Reshaping an antibody interface against a YppE family protein

Our starting design is an antibody Fv that sits across a patch of helices and loops on a YppE family protein from Bacillaceae.

Target: MHYPKKLLVDVEIAHKRFHLSKEEGVRGDFHSEVKPFADEVKLAADSWRALASQWIRENRPKNLHANQIETAADYLEVISVQAFFPETSKKRFLDQIQSVEFILNSMIIAVEKAKQ

Starting design: VH: QVQLTESGPGLVAPSQSLSITCTVSGFSLSSSNVHWVRQPPGKGLEWLVVIGYKDRTKYNSALKSRLSISKDNSKSQVFLKMNSLQTDDTAMYYCARAEDQLYWGQGTTLTVSS VL: DIELTQSPATLSVTPGDSVSLSCRASQSILVFLHWYQQKSHESPRLLIKYATELQSGIPSRFSGSGSGTDFTLSINSVETEDFGMYFCQQDLNYPLTFGGGTKLEIK

The predicted pose of the binder on its target:
């Protein structure tokens, strides 16, 4: 289950890019910056959503639910675009980042516990 | 509270130039983007231009040759200029701050008439 | 440019009716759509941001739904103060674009 760690790297990239967007006050170029990153994140998030949903059905972890997977996947798609928008409020962006990071880390922990 | 207030000449003759001022409070122009949007009477809204907090601009391409935007951060003012006015430039003109949404001013009416 | 098409152009209703207003985008705008109310001689007033988020101070009879290309503003049990113009706006990409509006009027 390698997608949670890859998606955490994508979140870190998005967070760094958001700082640049806020510093410059200018949107990223849609075709050369926003779309390539957003498409890559969406592909990985959709693949993870499918695998994680199946894994939860089979393993029934106590502290991880299917609706959290859906929330994280939806937020990943949105933050991958918002990272390039200085108009996105800091509070909104950081709250979404925290939620995604929490859910991705919860997935990693749940998979590790199931191996024991 | 975020507030934006537009002020302009009201009535202008065709072929003349327009200058409208947006005075803002409750936020800093050095860290916010401000837009201009107009609305002809009984019609829809048309986006005109944005100025960013590092004075970077993006214009509506249909109007770019006639528009210019500038600002003075210390006075909390944004200035819109439009040249070669025609009667179809008659509209309500709004400035708006963008942060997750548009925060609109009250608008100022421009009438272009002989 | 991203075109927003609102329908219907006019809704004539009696207070107490429930209504739905449609906004359709010419390409996916994810959730980057906002709903405004505009009454005569007033500036636009935000109702819903990011397709579904009810703005603070807006009555709970208003709600938004949709993502991608198809969006709906719903008013449950219209009150007399709700009559006026409603428009959607996208901010995914420049130029910012607005729907043509839906007029909600008394029957």
């Amino acid at each position: 289950m390698h997608y949670p760690k890859k998606l955490l790297v994508d979140v870190e990239i998005a967070h760094k890019r958001f700082h640049l967007s806020k510093e410059e006050g200018v949107r990223g170029d849609f075709h050369s910056e926003v779309k390539p990153f957003a498409d890559e994140v969406k592909l990985a998030a959709d693949s993870w959503r499918a695998l994680a949903s199946q894994w939860i059905r089979e393993n029934r972890p106590k502290n991880l639910h299917a609706n959290q997977i859906e929330t994280a996947a939806d937020y990943l798609e949105v933050i991958s675009v918002q990272a390039f928008f200085p108009e996105t409020s800091k509070k909104r962006f950081l709250d979404q980042i925290q939620s995604v990071e929490f859910i991705l880390n919860s997935m990693i922990i749940a998979v590790e516990k199931a191996k024991q | 509270q975020v507030q934006l207030t537009e002020s302009g000449p009201g009535l202008v003759a065709p072929s003349q130039s327009l200058s409208i001022t947006c005075t803002v409070s409750g936020f800093s122009l050095s860290s916010s983007n401000v837009h201009w949007v107009r609305q002809p009477p009984g019609k829809g809204l048309e986006w005109l231009v944005v100025i960013g907090y590092k004075d970077r601009t993006k214009y509506n391409s249909a109007l770019k040759s006639r528009l210019s935007i500038s600002k003075d951060n210390s006075k909390s003012q944004v200035f819109l200029k439009m040249n070669s006015l025609q009667t179809d430039d008659t509209a309500m003109y709004y400035c708006a701050r963008a942060e997750d949404q548009l925060y609109w001013g009250q608008g100022t009416t421009l009438t272009v008439s002989s | 440019d991203i075109e927003l098409t609102q329908s219907p152009a006019t809704l004539s209703v009696t207070p107490g009716d429930s209504v739905s207003l449609s906004c359709r985008a010419s390409q996916s705008i994810l959730v980057f759509l906002h709903w405004y109310q505009q009454k005569s001689h007033e500036s636009p007033r935000l109702l819903i941001k990011y397709a579904t988020e009810l703005q603070s101070g807006i009555p709970s009879r208003f709600s938004g739904s949709g993502s991608g290309t198809d969006f709906t503003l719903s008013i449950n049990s219209v009150e007399t103060e709700d009559f006026g113009m409603y428009f959607c706006q996208q901010d995914l990409n420049y130029p910012l674009t607005f729907g043509g509006g839906t007029k909600l009027e008394i029957k």

HC and LC mark the antibody's heavy and light chains, each numbered sequentially rather than by an antibody scheme; residues without a chain label belong to the target. All structures and binding outcomes here are computational estimates, with no measurement behind them.

HC CDR2 lies along K22 to V26, while HC CDR3 meets E87 to R92. LC CDR1 covers E77, V81, Q82 and F85, LC CDR2 faces R92, and LC CDR3 reaches R27. Each step modifies the current lead, initially this design, and is compared with it.

Step 1. We change Y to T at HC position 53 and Y to F at LC position 50, both in CDR2, and the pair outperforms the start in silico. HC Y53 lies against K22 and G25 and hydrogen-bonds to the K22 backbone, whereas threonine only grazes G25. LC F50 sheds a hydroxyl but keeps its ring against R92. The lost contacts do not explain the gain, and we cannot apportion the credit. Both substitutions carry forward.

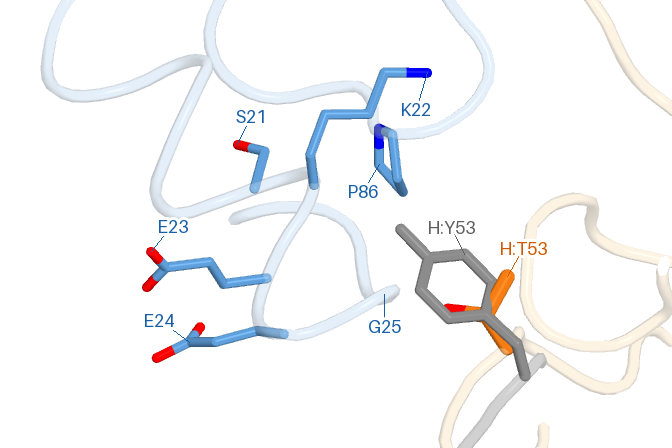
Y to T at HC 53 near K22 and G25, with the old side chain gray, the new one orange and target residues blue. Each close-up shows one of several predicted models, with close polar atoms joined by dashes; the text goes by what most predictions agree on, which may be fewer bonds.

Step 2. Next come A to P at HC position 98, in CDR3, and K to Y at LC position 49, in the framework. Predicted binding is far weaker. HC A98 touches E87 and LC K49 sits near the similarly charged R92, but the variant cannot be placed reliably. Proline may distort the loop, or tyrosine may fit poorly. We keep the current lead.

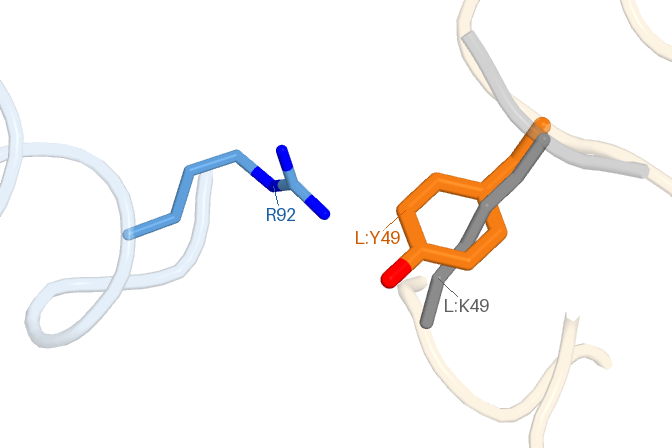
K to Y at LC 49 beside R92, overlaid on the earlier pose.

Step 3. G to L at HC position 52, in CDR2, with N to R at LC position 93, in CDR3, is predicted to be neutral. Leucine reaches V26 where glycine only brushes G25, and arginine keeps the contact with F30. Elsewhere, new contacts with Q82 may offset lost ones with E77, E87 and S89. Neither substitution is kept.

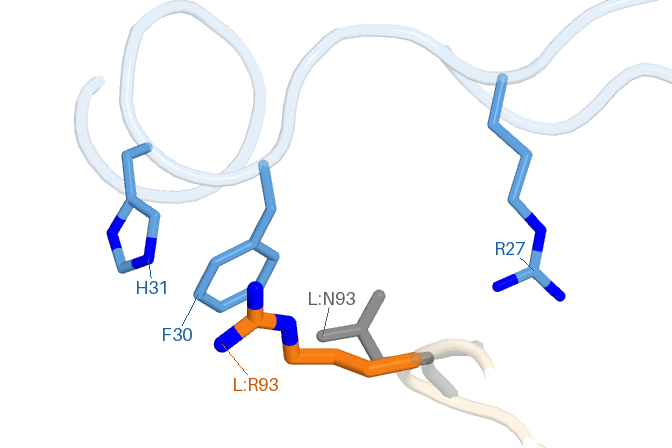
N to R at LC 93, with R27, F30 and H31.

Step 4. With D to K at HC position 100, in CDR3, and F to W at LC position 50, we expect a much weaker binder. HC D100 hydrogen-bonds to the E87 backbone and to S89, and forms a salt bridge with R92, which LC F50 also touches. The variant has no dependable pose. Lysine would put positive charge beside R92, though the larger ring could also interfere.

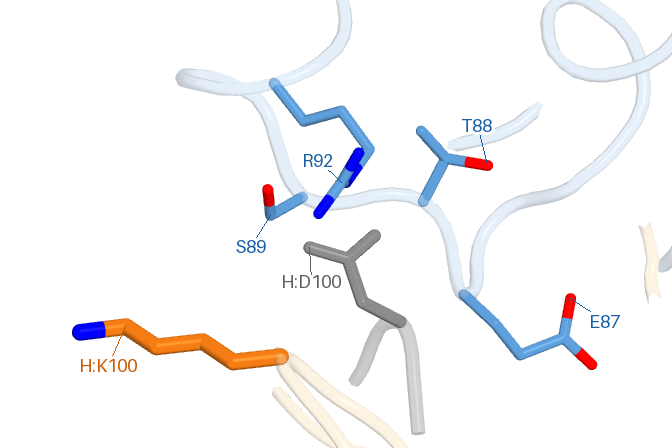
D to K at HC 100 near S89 and R92, overlaid on the earlier pose.

Step 5. E to I at HC position 99 and D to G at LC position 91, both in CDR3, together underperform in silico. Isoleucine still touches S89, and glycine retains the backbone hydrogen bond to R27. Since both contacts survive, they offer no explanation; removing two negative charges near a basic surface is one possibility.

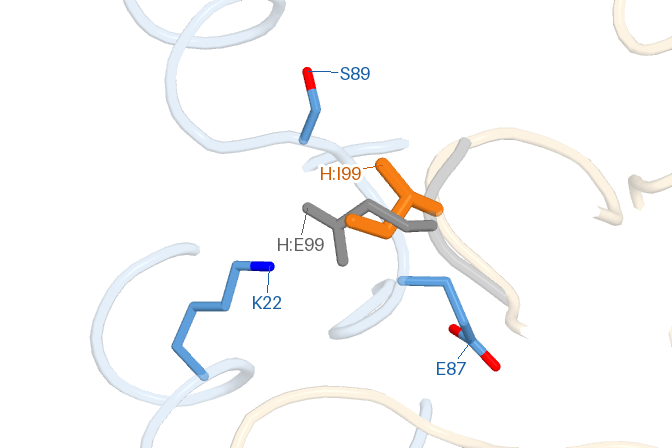
E to I at HC 99, with K22, E87 and S89.

Step 6. We try D to Y at HC position 100 and L to I at LC position 92, in CDR3. The combination is predicted to be strongly deleterious, and its placement is uncertain. Tyrosine cannot reproduce the salt bridge to R92. Isoleucine's branching might also disturb LC 92, where leucine touches F30 and its backbone bonds to R27.

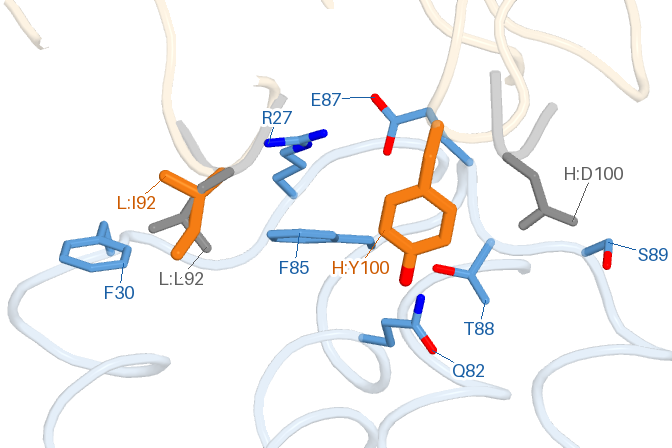
D to Y at HC 100 and L to I at LC 92, near R27, F30, S89 and R92, overlaid on the earlier pose.

Step 7. A single substitution, G to A at HC position 52, is predicted to bind far more weakly. Glycine scarcely meets G25, yet adding a methyl group leaves no trustworthy pose. Simple crowding is unconvincing, because the larger leucine is tolerated in step 3, albeit with a partner substitution. The contacts leave this unexplained.

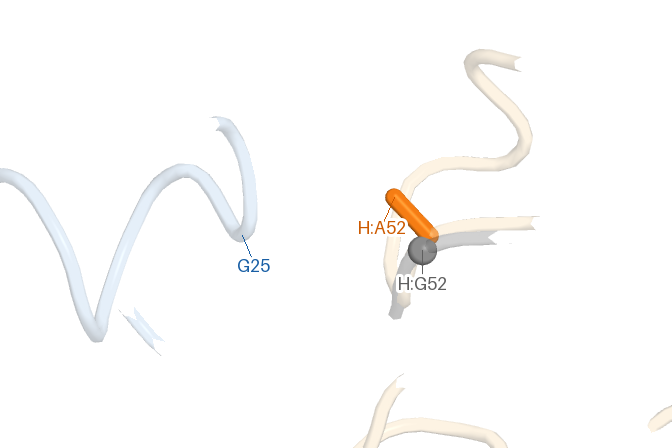
G to A at HC 52, beside G25.

Step 8. D to N at HC position 100 plus E to L at LC position 53, in CDR2, badly underperforms in silico. Both original residues form salt bridges with R92, and the variant has no reliable placement. Asparagine nearly preserves aspartate's shape, so lost charge is a plausible cause, although we cannot separate the two sites.

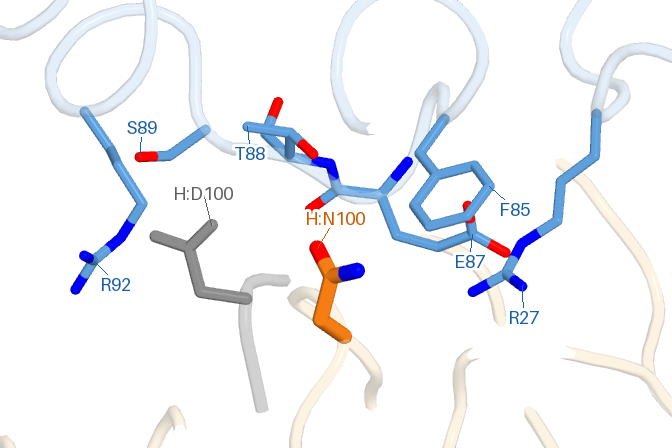
D to N at HC 100 near E87, S89 and R92, overlaid on the earlier pose.

Step 9. N to T at LC position 93, on its own, is predicted to bind more tightly. Both residues rest against F30. Threonine's methyl group may suit that aromatic surface better than an amide does. This becomes the current lead.

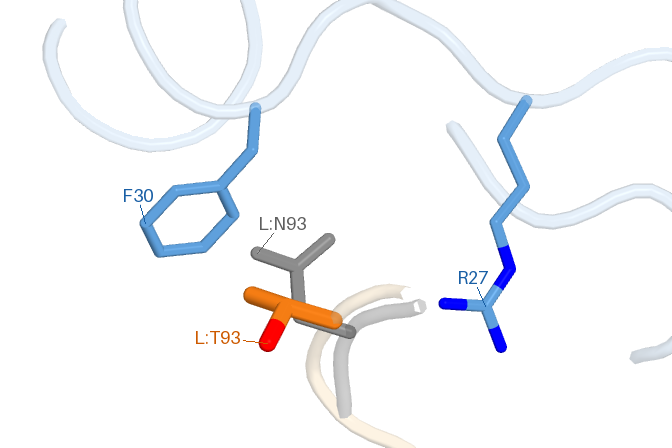
N to T at LC 93, with R27 and F30.

Step 10. Changing L to I at LC position 30, in CDR1, is predicted to be beneficial. The contact with E77 persists, so the gain may reflect how the differently branched side chain fits the helix or supports its own loop. We carry isoleucine forward.

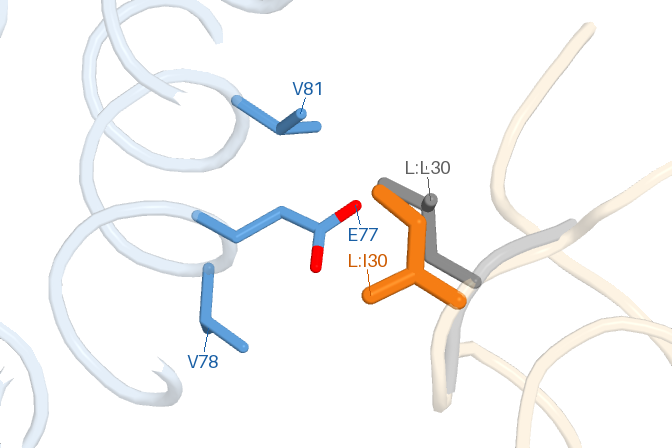
L to I at LC 30, with E77, V78 and V81.

Step 11. T to V at HC position 53 and T to S at LC position 93 give what is expected to be a weaker binder. Valine, like threonine, only skims G25. Serine loses F30 and just brushes R27, while HC K54 and HC R56 gain polar contacts with E23 and E24. The result fits a useful methyl group at LC 93, but valine may contribute. Both threonines stay.

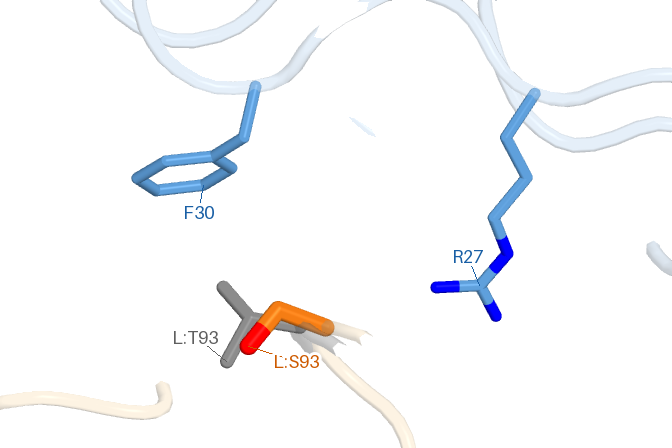
T to S at LC 93, with R27 and F30.

Step 12. Now take F to L at LC position 32, in CDR1, and L to M at LC position 92. Computed binding weakens sharply. Leucine keeps V81 and F85 but loses Q82. Methionine keeps F30, trades V81 for F85, and loses the backbone bond to R27. Neighbouring contacts shift too, suggesting that this hydrophobic patch depends on shape.

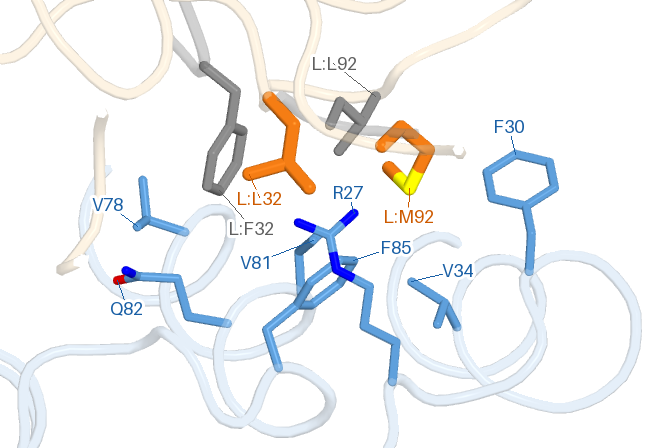
F to L at LC 32 and L to M at LC 92, with R27, F30, V81, Q82 and F85.

Step 13. D to W at HC position 100, alone, is predicted to be highly deleterious. Aspartate's network with E87, S89 and R92 gives way to an unresolved pose. This isolates the position and, alongside the lysine, tyrosine and asparagine variants, suggests a need for a compact, negatively charged side chain.

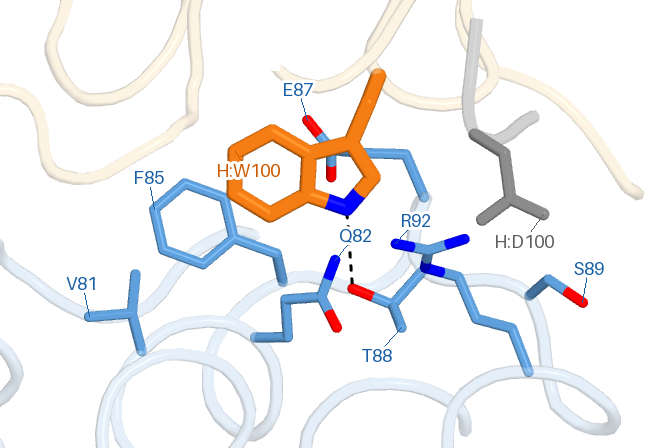
D to W at HC 100, with E87, T88, S89 and R92.

Step 14. For E to N at HC position 99 with I to H at LC position 30, we predict much weaker binding. The original residues touch S89 and E77 respectively, and the variant cannot be positioned with confidence. Either the lost charge or the polar ring replacing an aliphatic side chain could be responsible.

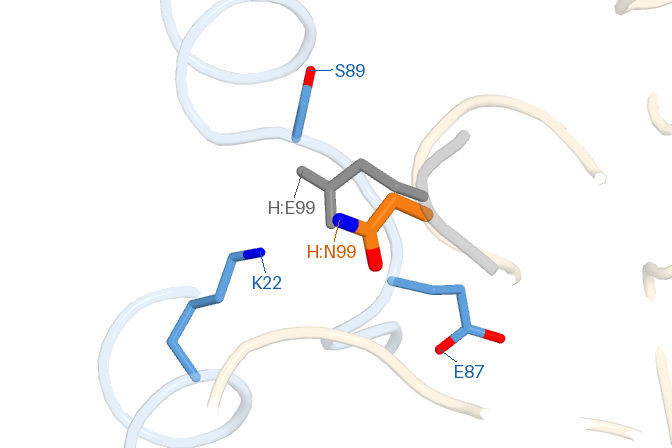
E to N at HC 99 near E87 and S89, overlaid on the earlier pose.

Step 15. We pair G to L at HC position 52 with D to W at LC position 91, and the variant underperforms heavily in silico. No firm pose shows what becomes of the G25 contact or the backbone bond to R27. Leucine's tolerance in step 3 casts suspicion on tryptophan, though step 7 shows HC 52 can be sensitive too.

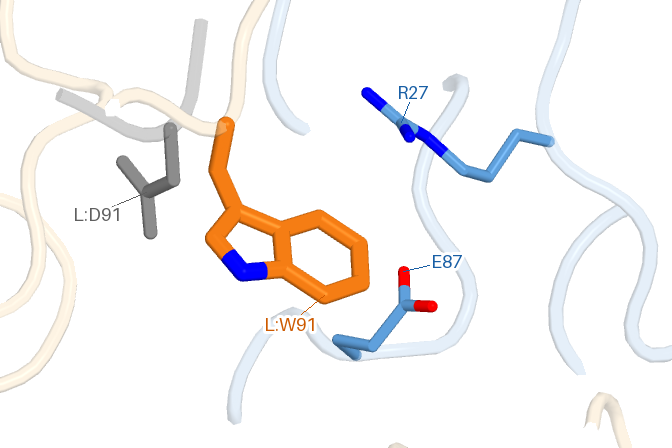
D to W at LC 91, with R27 and E87.

Step 16. F to Y at LC position 32 and Y to W at LC position 94, in CDR3, are expected to make a far weaker binder. The original rings meet V81, Q82 and F85, and R27, respectively; their replacements yield no credible pose. An added hydroxyl or a larger ring may be hard to accommodate.

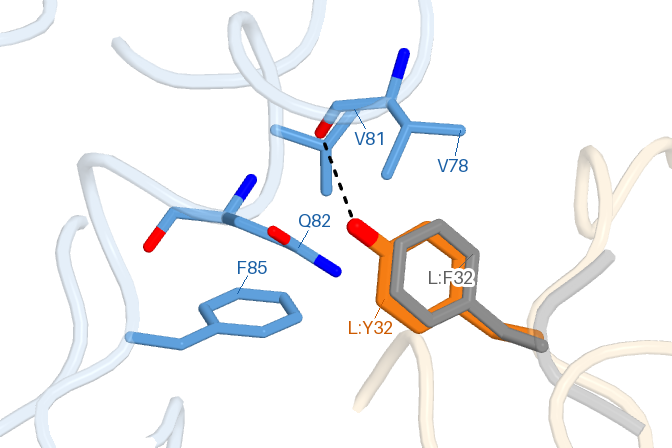
F to Y at LC 32, with V78, V81, Q82 and F85.

Step 17. E to P at HC position 99 is predicted to weaken binding greatly. Proline makes no consistent target contact, and its neighbour HC D100 loses a hydrogen bond to S89 and its packing against S89 and R92. Proline probably reshapes the loop that presents the aspartate.

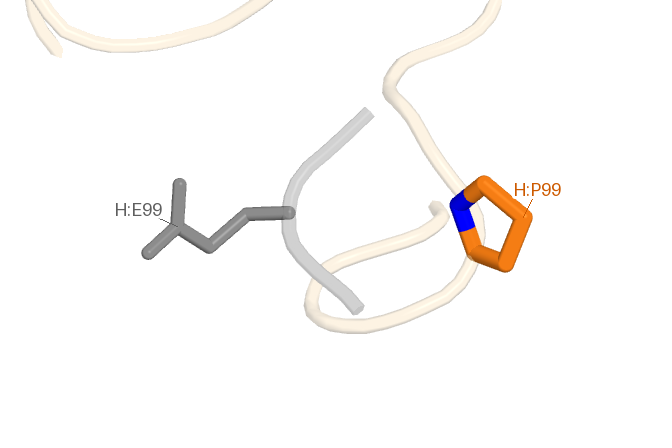
E to P at HC 99, with the old binder overlaid on the new pose.

The best design is the one from step 10, combining threonine at HC 53 with isoleucine at LC 30, phenylalanine at LC 50 and threonine at LC 93. It has a confidently modelled interface and is predicted to bind far more tightly than the start.

Final design: VH: QVQLTESGPGLVAPSQSLSITCTVSGFSLSSSNVHWVRQPPGKGLEWLVVIGTKDRTKYNSALKSRLSISKDNSKSQVFLKMNSLQTDDTAMYYCARAEDQLYWGQGTTLTVSS VL: DIELTQSPATLSVTPGDSVSLSCRASQSIIVFLHWYQQKSHESPRLLIKFATELQSGIPSRFSGSGSGTDFTLSINSVETEDFGMYFCQQDLTYPLTFGGGTKLEIK

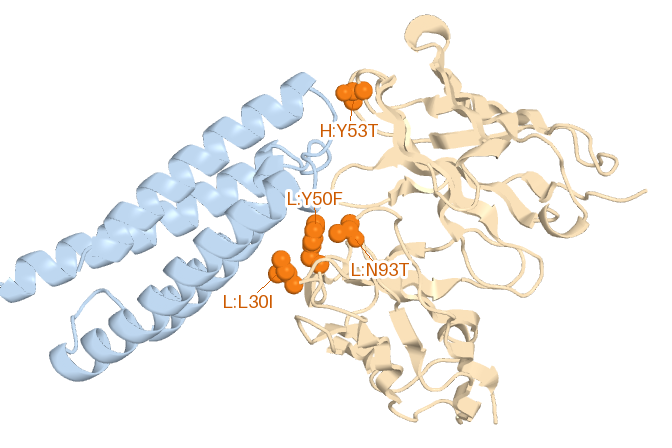
The final complex, with the target pale blue, the binder pale orange and side chains that differ from the start as orange spheres.

So what does this target want? The predictions favor aspartate at HC 100, engaging S89 and R92, with LC E53 and LC F50 also meeting that arginine. They favor retaining LC F32 against V81, Q82 and F85, and LC L92 against F30 and V81, with the LC 91 and LC 92 backbones bonded to R27 and LC Y94 alongside. Some of these preferences rest only on paired substitutions.

The individually supported gains are subtle: isoleucine at LC 30 beside E77, and threonine at LC 93 beside F30. The predictions argue against replacing HC D100, putting proline at HC 99 or alanine at HC 52, and, more tentatively, stripping acidic residues or enlarging the interface's aromatic rings.